Refining a nanobody against an SprT-like domain-containing protein

The target, an SprT-like domain-containing protein from unclassified Candidatus Melainabacteria: MIRYYCTLDLAIIMNKPNKKVIQSEEIYEIYDRLNKHYFNGSLPYIRILWTNTFGHGEWFKQFGDFIALPGKKPFIRLSQKLCSDPKEIARVLYHEMVHFWLYVNKKPWGHTKEFKKKLKEFKLEV

The starting nanobody, numbered sequentially along its chain: QVQLQESGGGLVQAGGSLRLSCAASGSSIRNLFAGWYRQAPGKQREFVAISYREETDYAGSVKGRFTISRDNAKNTVYLQMNSLEPEDTAVYYCNVLKNYQHYWGQGTQVTVSA

A model of the two together, with the target as the first chain:
């Protein structure tokens, strides 16, 4: 199993480069592969941030989210608990990319019927 | 469902201060993005400030003058507005993002006279 190292992104709210956070090029390689395979390369760049806000020492149901704030560029957050598991990163990232795909296409981007249909297309081997 | 009630608006002279409050009900805002937006007559609604846990961000035009804060025990978000300018005159709206939906208050009028 390939071990990934990830750095906590302390500037979760956009527009502040973190001097000590280096974005993992490998997460964007996963993003680009998923984008090409499942979305025909149609999704634009999106900032992907690591966070510990989903993990407070208890088991949590949420490992990622897609955030779109009025007047600001959207972003994806991933739990640091995923950082050593590329298959789980791909699974969670795909989930959030489906939200982003609906958002880019100006559709309701919650857990709609269309969201659930697109989510089911995902296979573990990408 | 989240309900938001803004208060604290009013008329103030340039250089003055106001504190806006946004009381939330129907859900805790502790782990939600909550923020302030404003709309002047004939203009589009614009970003002012956003808060998530201990993180904050501001529009460039209000940095150093406005401060967003939270009181989780009161389920309330605040906007402290100092050194007010006539250009700050607008209806100020509170916003919360929950379950991929934005919730808005009804707004509170802030008027800054020269």
């Amino acid at each position: 199993m390939i071990r990934y190292y990830c750095t906590l992104d302390l500037a979760i709210i956009m527009n502040k480069p973190n001097k000590k956070v280096i974005q993992s090029e490998e997460i964007y390689e996963i993003y680009d592969r998923l984008n090409k395979h499942y979305f025909n390369g149609s999704l634009p760049y999106i900032r992907i941030l690591w966070t510990n806000t989903f993990g407070h020492g208890e088991w949590f149901k949420q490992f990622g989210d897609f955030i779109a704030l009025p007047g600001k560029k959207p972003f994806i957050r991933l739990s640091q608990k995923l950082c050593s598991d590329p298959k789980e990163i791909a699974r969670v990232l795909y989930h959030e990319m489906v939200h982003f795909w609906l958002y880019v296409n100006k559709k309701p981007w919650g857990h709609t019927k269309e969201f659930k249909k697109k989510l089911k297309e995902f296979k573990l081997e990408v | 469902q989240v309900q938001l009630q803004e208060s604290g608006g009013g008329l103030v002279q340039a250089g003055g201060s106001l504190r806006l409050s946004c009381a939330a009900s129907g859900s805790s805002i502790r782990n939600l993005f909550a923020g302030w937006y404003r709309q002047a007559p004939g203009k589009q609604r614009e970003f002012v400030a956003i808060s998530y846990r201990e993180e904050t961000d501001y529009a460039g035009s209000v940095k150093g003058r406005f401060t967003i804060s939270r009181d989780n025990a009161k389920n309330t978000v605040y906007l402290q507005m100092n050194s007010l300018e006539p250009e700050d005159t607008a209806v100020y709206y509170c916003n919360v993002l929950k379950n991929y939906q934005h919730y808005w208050g009804q707004g509170t009028q802030v008027t800054v006279s020269a």

Every structure and outcome here is a computed prediction, unchecked by experiment.

1. Does Y100N strengthen or weaken the complex? It is predicted to weaken it greatly. The binder's Tyr100, in CDR3, lies against the target's Phe66, His99, Trp109, Gly110 and His111 and hydrogen-bonds to His99. With asparagine, no reliable binding arrangement emerges, suggesting that this parent sequence depends on the ring's broad surface.

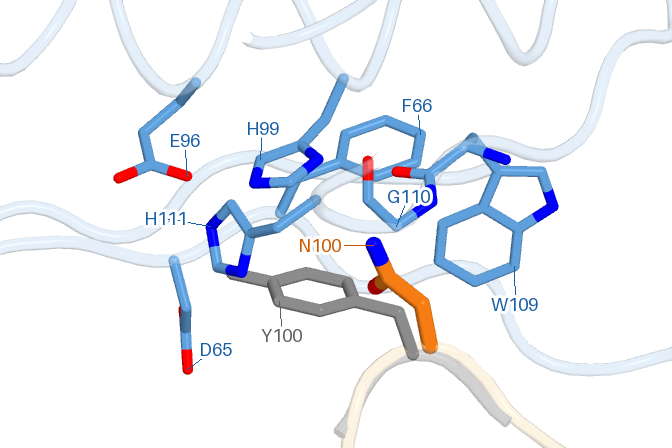
Y100N, laid onto the earlier pose near target Phe66, His99 and Trp109, with the old side chain gray, the new one orange and target residues blue. Each close-up shows one of several predicted models, with close polar atoms joined by dashes; a bond that most other predictions lack is treated as absent in the text.

2. Is it true that the H102W variant and the parent sequence bind about equally? No, predicted binding is far worse. His102, also in CDR3, hydrogen-bonds to the backbone of target Ala68 and rests on the loop residues Leu69 and Pro70. The variant cannot be placed with confidence; perhaps these surroundings do not accommodate the larger ring.

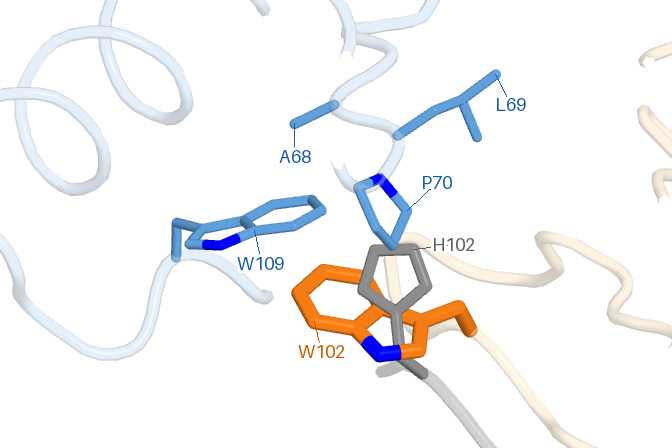
H102W with target Ala68, Leu69, Pro70 and Trp109.

3. Is binding better after F33N? No, it is computed to be much worse. Phe33, in CDR1, covers the target's Ile67, Leu69, Phe75 and Arg77, a largely hydrophobic patch. A small polar amide probably covers it poorly, and the modelled complex becomes uncertain.

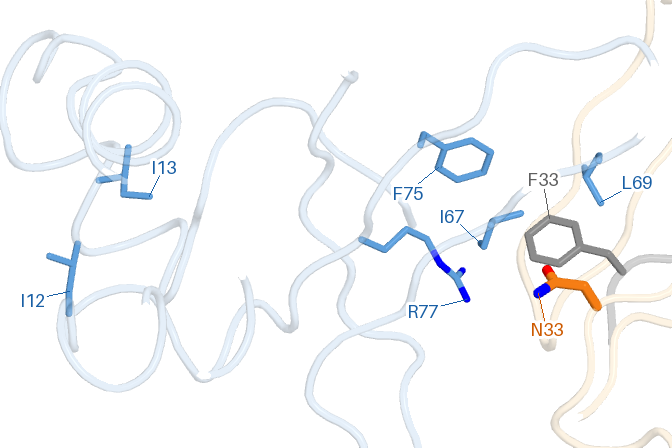
F33N with target Ile67, Leu69, Phe75 and Arg77.

4. How does Y100S rate as a change to the binder? Very harmful, by prediction. Serine keeps a hydroxyl but lacks the reach of the tyrosine ring toward target His99 and Trp109. As in step 1, shrinking this side chain alone leaves no dependable pose.

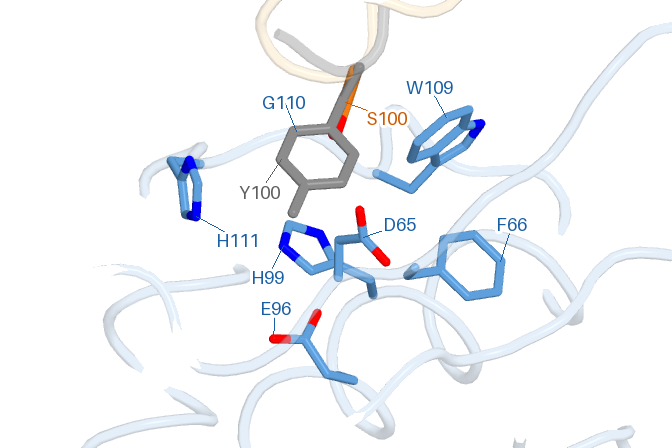
Y100S with target Phe66, His99 and Trp109.

5. What would you expect from E55F? Expect much weaker binding. Glu55, in CDR2, touches target Ile13, which might seem a good partner for phenylalanine. Yet the variant finds no convincing position on the target, and that one contact does not explain why.

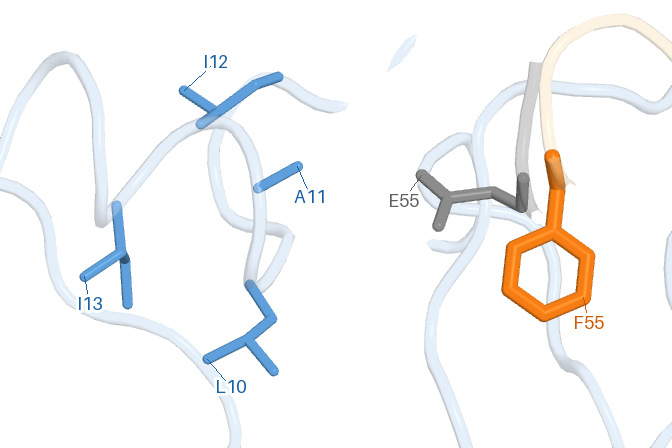
E55F with target Leu10, Ala11, Ile12 and Ile13.

6. Would the R53G+D57S variant lose its grip? Yes, the modelled grip loosens sharply. In CDR2, Arg53 touches target Thr53, while Asp57 touches Ile13 and forms a salt bridge with Lys72. The variant has no trustworthy pose. The lost charge pair or glycine's flexibility could be responsible, but this step cannot separate them.

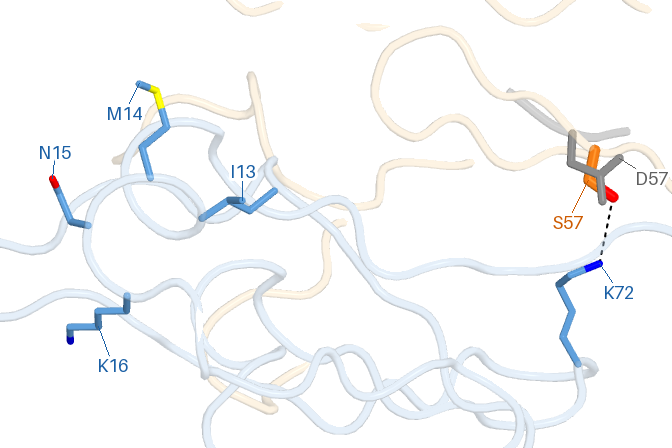
D57S with target Ile13, Lys16 and Lys72.

7. Does F33L strengthen or weaken the complex? It weakens the predicted complex severely, again leaving its arrangement unresolved. Leucine is hydrophobic, yet fails as asparagine did. The patch around target Ile67 and Leu69 seems to need phenylalanine's size or flat face too.

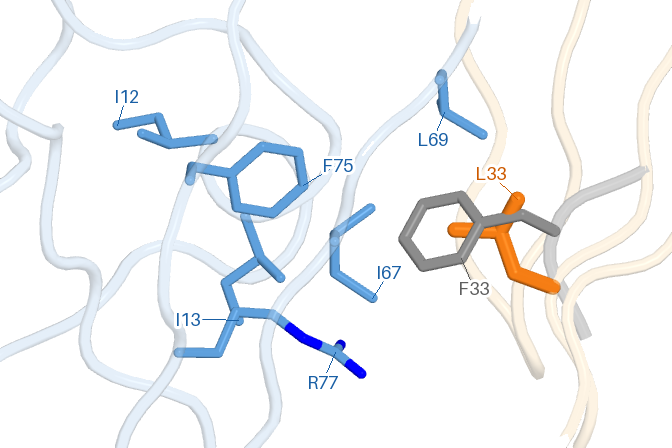
F33L with target Ile67, Leu69, Phe75 and Arg77.

8. Is it true that Y52Q leaves binding about equal? No, the variant is predicted to bind better. Tyr52, in CDR2, lies against target Ile12 and Arg77 and hydrogen-bonds to Thr53 and Arg77. Glutamine keeps only the bond to Arg77.

Elsewhere, binder Asn31 gains target Trp59, while binder Phe33, Arg53 and Tyr100 lose Phe75, Thr53 and Phe66 respectively. The slimmer side chain may let the nanobody settle differently, though the contacts alone do not explain the gain. This variant becomes the parent sequence.

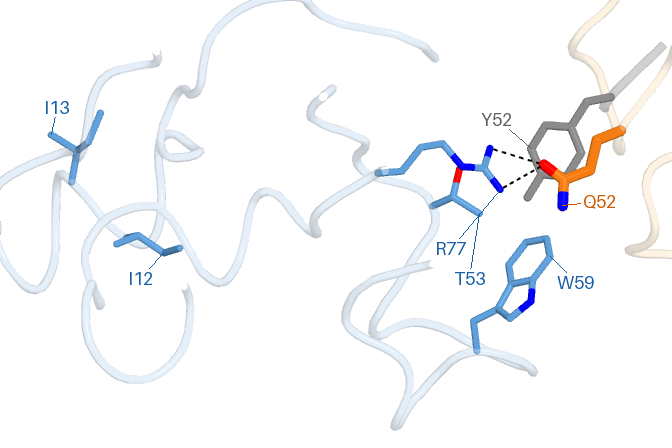
Y52Q with target Ile12, Thr53, Trp59 and Arg77.

9. With Gln52 in place, is binding better after Y100N? No, it is predicted to be far worse. Asparagine touches target His99 and Trp109 and hydrogen-bonds to the Phe66 backbone, but loses tyrosine's bond to His99 and its contacts with Gly110 and His111. The new bond apparently cannot compensate.

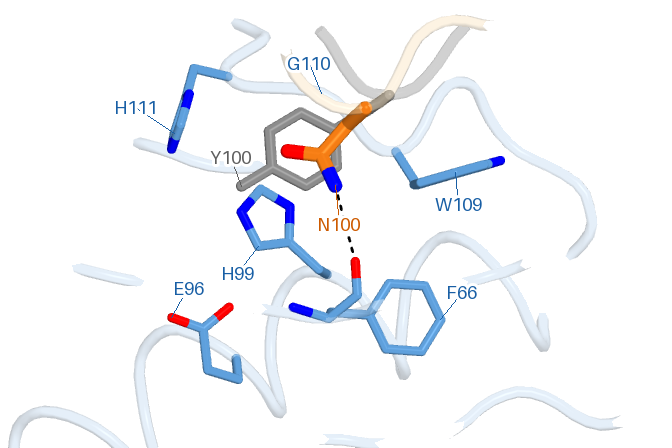
Y100N with target Phe66, His99, Trp109, Gly110 and His111.

10. How does R53S rate? Most likely neutral for predicted binding. Binder Arg53 now rests on target Trp59, whereas serine makes no lasting contact. Binder Asn31 also loses Trp59, while Phe33 regains target Phe75. The arginine seems dispensable here, but with no gain the parent sequence stays.

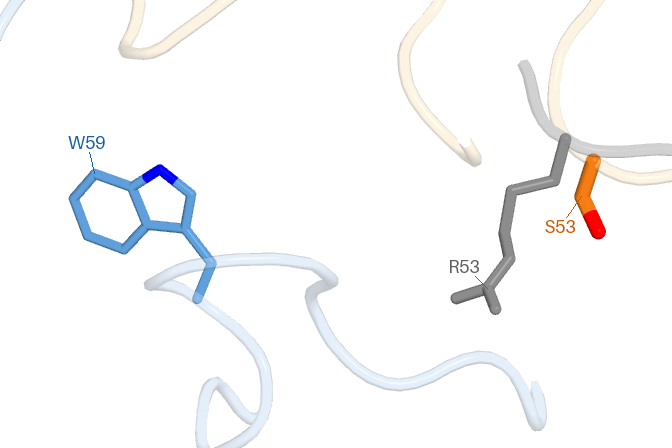
R53S with target Trp59.

11. What would you expect from Y100N+H102W? Expect far weaker binding. The pair replaces both the tyrosine beside target His99 and the histidine bonded to Ala68, and no credible complex emerges. Neither mutation rescues the other in this parent sequence.

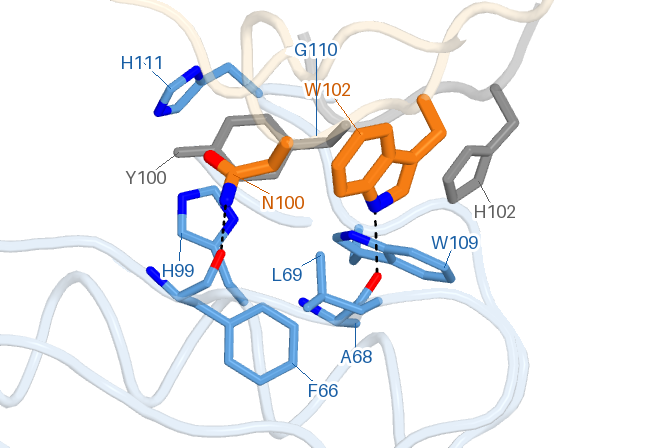
Y100N+H102W with target Ala68, Leu69, His99 and Trp109.

12. Would H102W alone cost the Gln52 parent sequence its grip? Yes, the computed grip loosens. Tryptophan keeps histidine's bond to the backbone of target Ala68 and its contacts with Leu69 and Pro70. The extra bulk finds no new partner, but the contacts do not account for the decline.

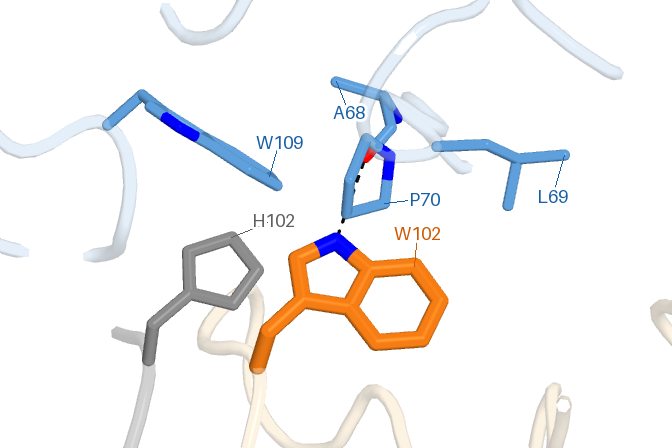
H102W with target Ala68, Leu69, Pro70 and Trp109.

13. Does N95M+Y100N strengthen or weaken the complex? It is predicted to strengthen it. Asn95, in CDR3, only grazes target Pro70, while the longer, nonpolar methionine sits against it. Asn100 gives up Gly110 and His111 but keeps tyrosine's contacts with His99 and Trp109, including the His99 hydrogen bond, and adds a bond from its backbone to Trp109. Binder Leu97 gains target Leu69, and His102 trades Leu69 for Trp109.

Since Y100N alone hurt this same parent sequence in step 9, Met95 makes the difference, perhaps by reseating CDR3. Whether it would help without Asn100 is untested. Both mutations are carried forward.

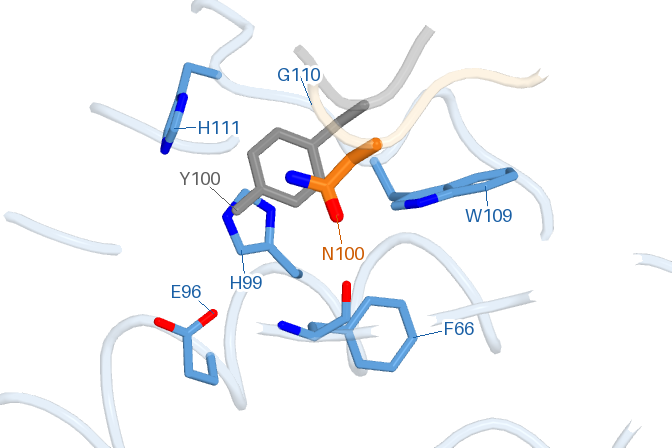
Y100N with target His99, Trp109, Gly110 and His111.

14. Is it true that R53S+H102N binds about as well as the new parent sequence? No, it is predicted to bind worse. Serine loses Arg53's marginal contact with target Trp59. Asn102 keeps Pro70 but loses histidine's contact with Trp109 and its bond to the Ala68 backbone. R53S was neutral earlier, so suspicion falls on position 102, though this pair does not isolate it.

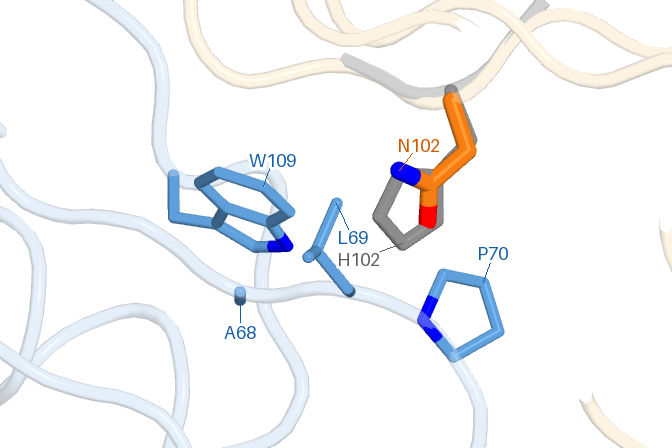
H102N with target Ala68, Leu69, Pro70 and Trp109.

15. With Met95 and Asn100 present, is binding better after H102W? Yes, the prediction improves. Tryptophan's ring NH can donate a hydrogen bond as histidine's does, and the bond to the backbone of target Ala68 survives. Contacts with Pro70 and Trp109 remain, now joined by packing against Ala68, Leu69 and the helix residue Tyr103.

A mutation that hurt in steps 2 and 12 now helps, plausibly because the altered CDR3 positions the large ring to reach both sides of this site. The variant differs from that of step 11 only by Met95, and it becomes the parent sequence.

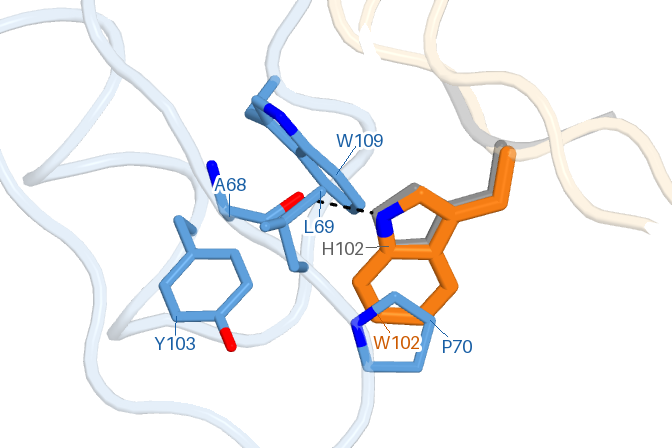
H102W with target Ala68, Leu69, Pro70, Tyr103 and Trp109.

16. How does N99E rate? Neutral, most likely, in the modelled complex. Binder Asn99, in CDR3, only brushes target Gly110, and glutamate does the same. The added charge appears to find no partner, and the parent sequence stays.

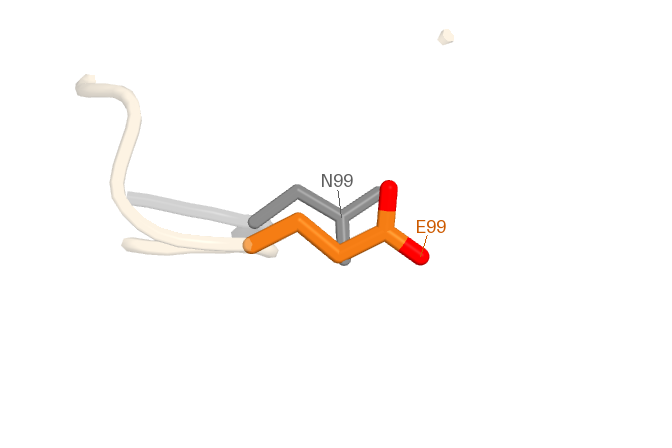
N99E, with no target residue near enough to draw.

The best design carries Y52Q+N95M+Y100N+H102W and is predicted to bind far better than the start, with a confidently modelled interface: QVQLQESGGGLVQAGGSLRLSCAASGSSIRNLFAGWYRQAPGKQREFVAISQREETDYAGSVKGRFTISRDNAKNTVYLQMNSLEPEDTAVYYCMVLKNNQWYWGQGTQVTVSA

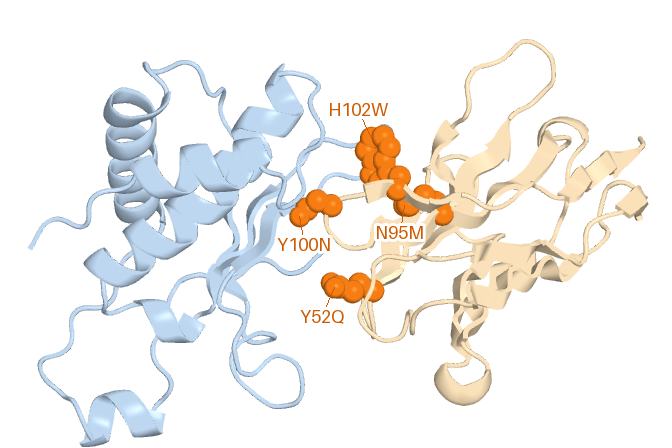
The whole final complex, with the target pale blue, the binder pale orange and side chains that differ from the start as orange spheres.

What, then, does this target want? The predictions favor hydrophobic cover for its Ile67, Leu69 and Pro70. On the binder, that means phenylalanine at 33, methionine at 95 and tryptophan at 102, which also bonds to the Ala68 backbone and reaches Tyr103 and Trp109. Binder Tyr37, Ile50, Leu97 and Trp104 share this surface, though none was varied.

Around that core, the predictions favor polar partners: binder Gln52 bonded to target Arg77, and Asn100 against His99 and Trp109. The final model also pairs binder Asp57 with target Lys72, and Arg30 and Asn31 with Glu58. Serine at 53 and glutamate at 99 appear tolerated but add nothing.

The predictions argue against shrinking Phe33, placing phenylalanine at 55, or making the paired changes R53G+D57S and R53S+H102N. Above all, they favor treating binder positions 95, 100 and 102 as a unit: Asn100 helps only in company with Met95, and Trp102 only with both in place.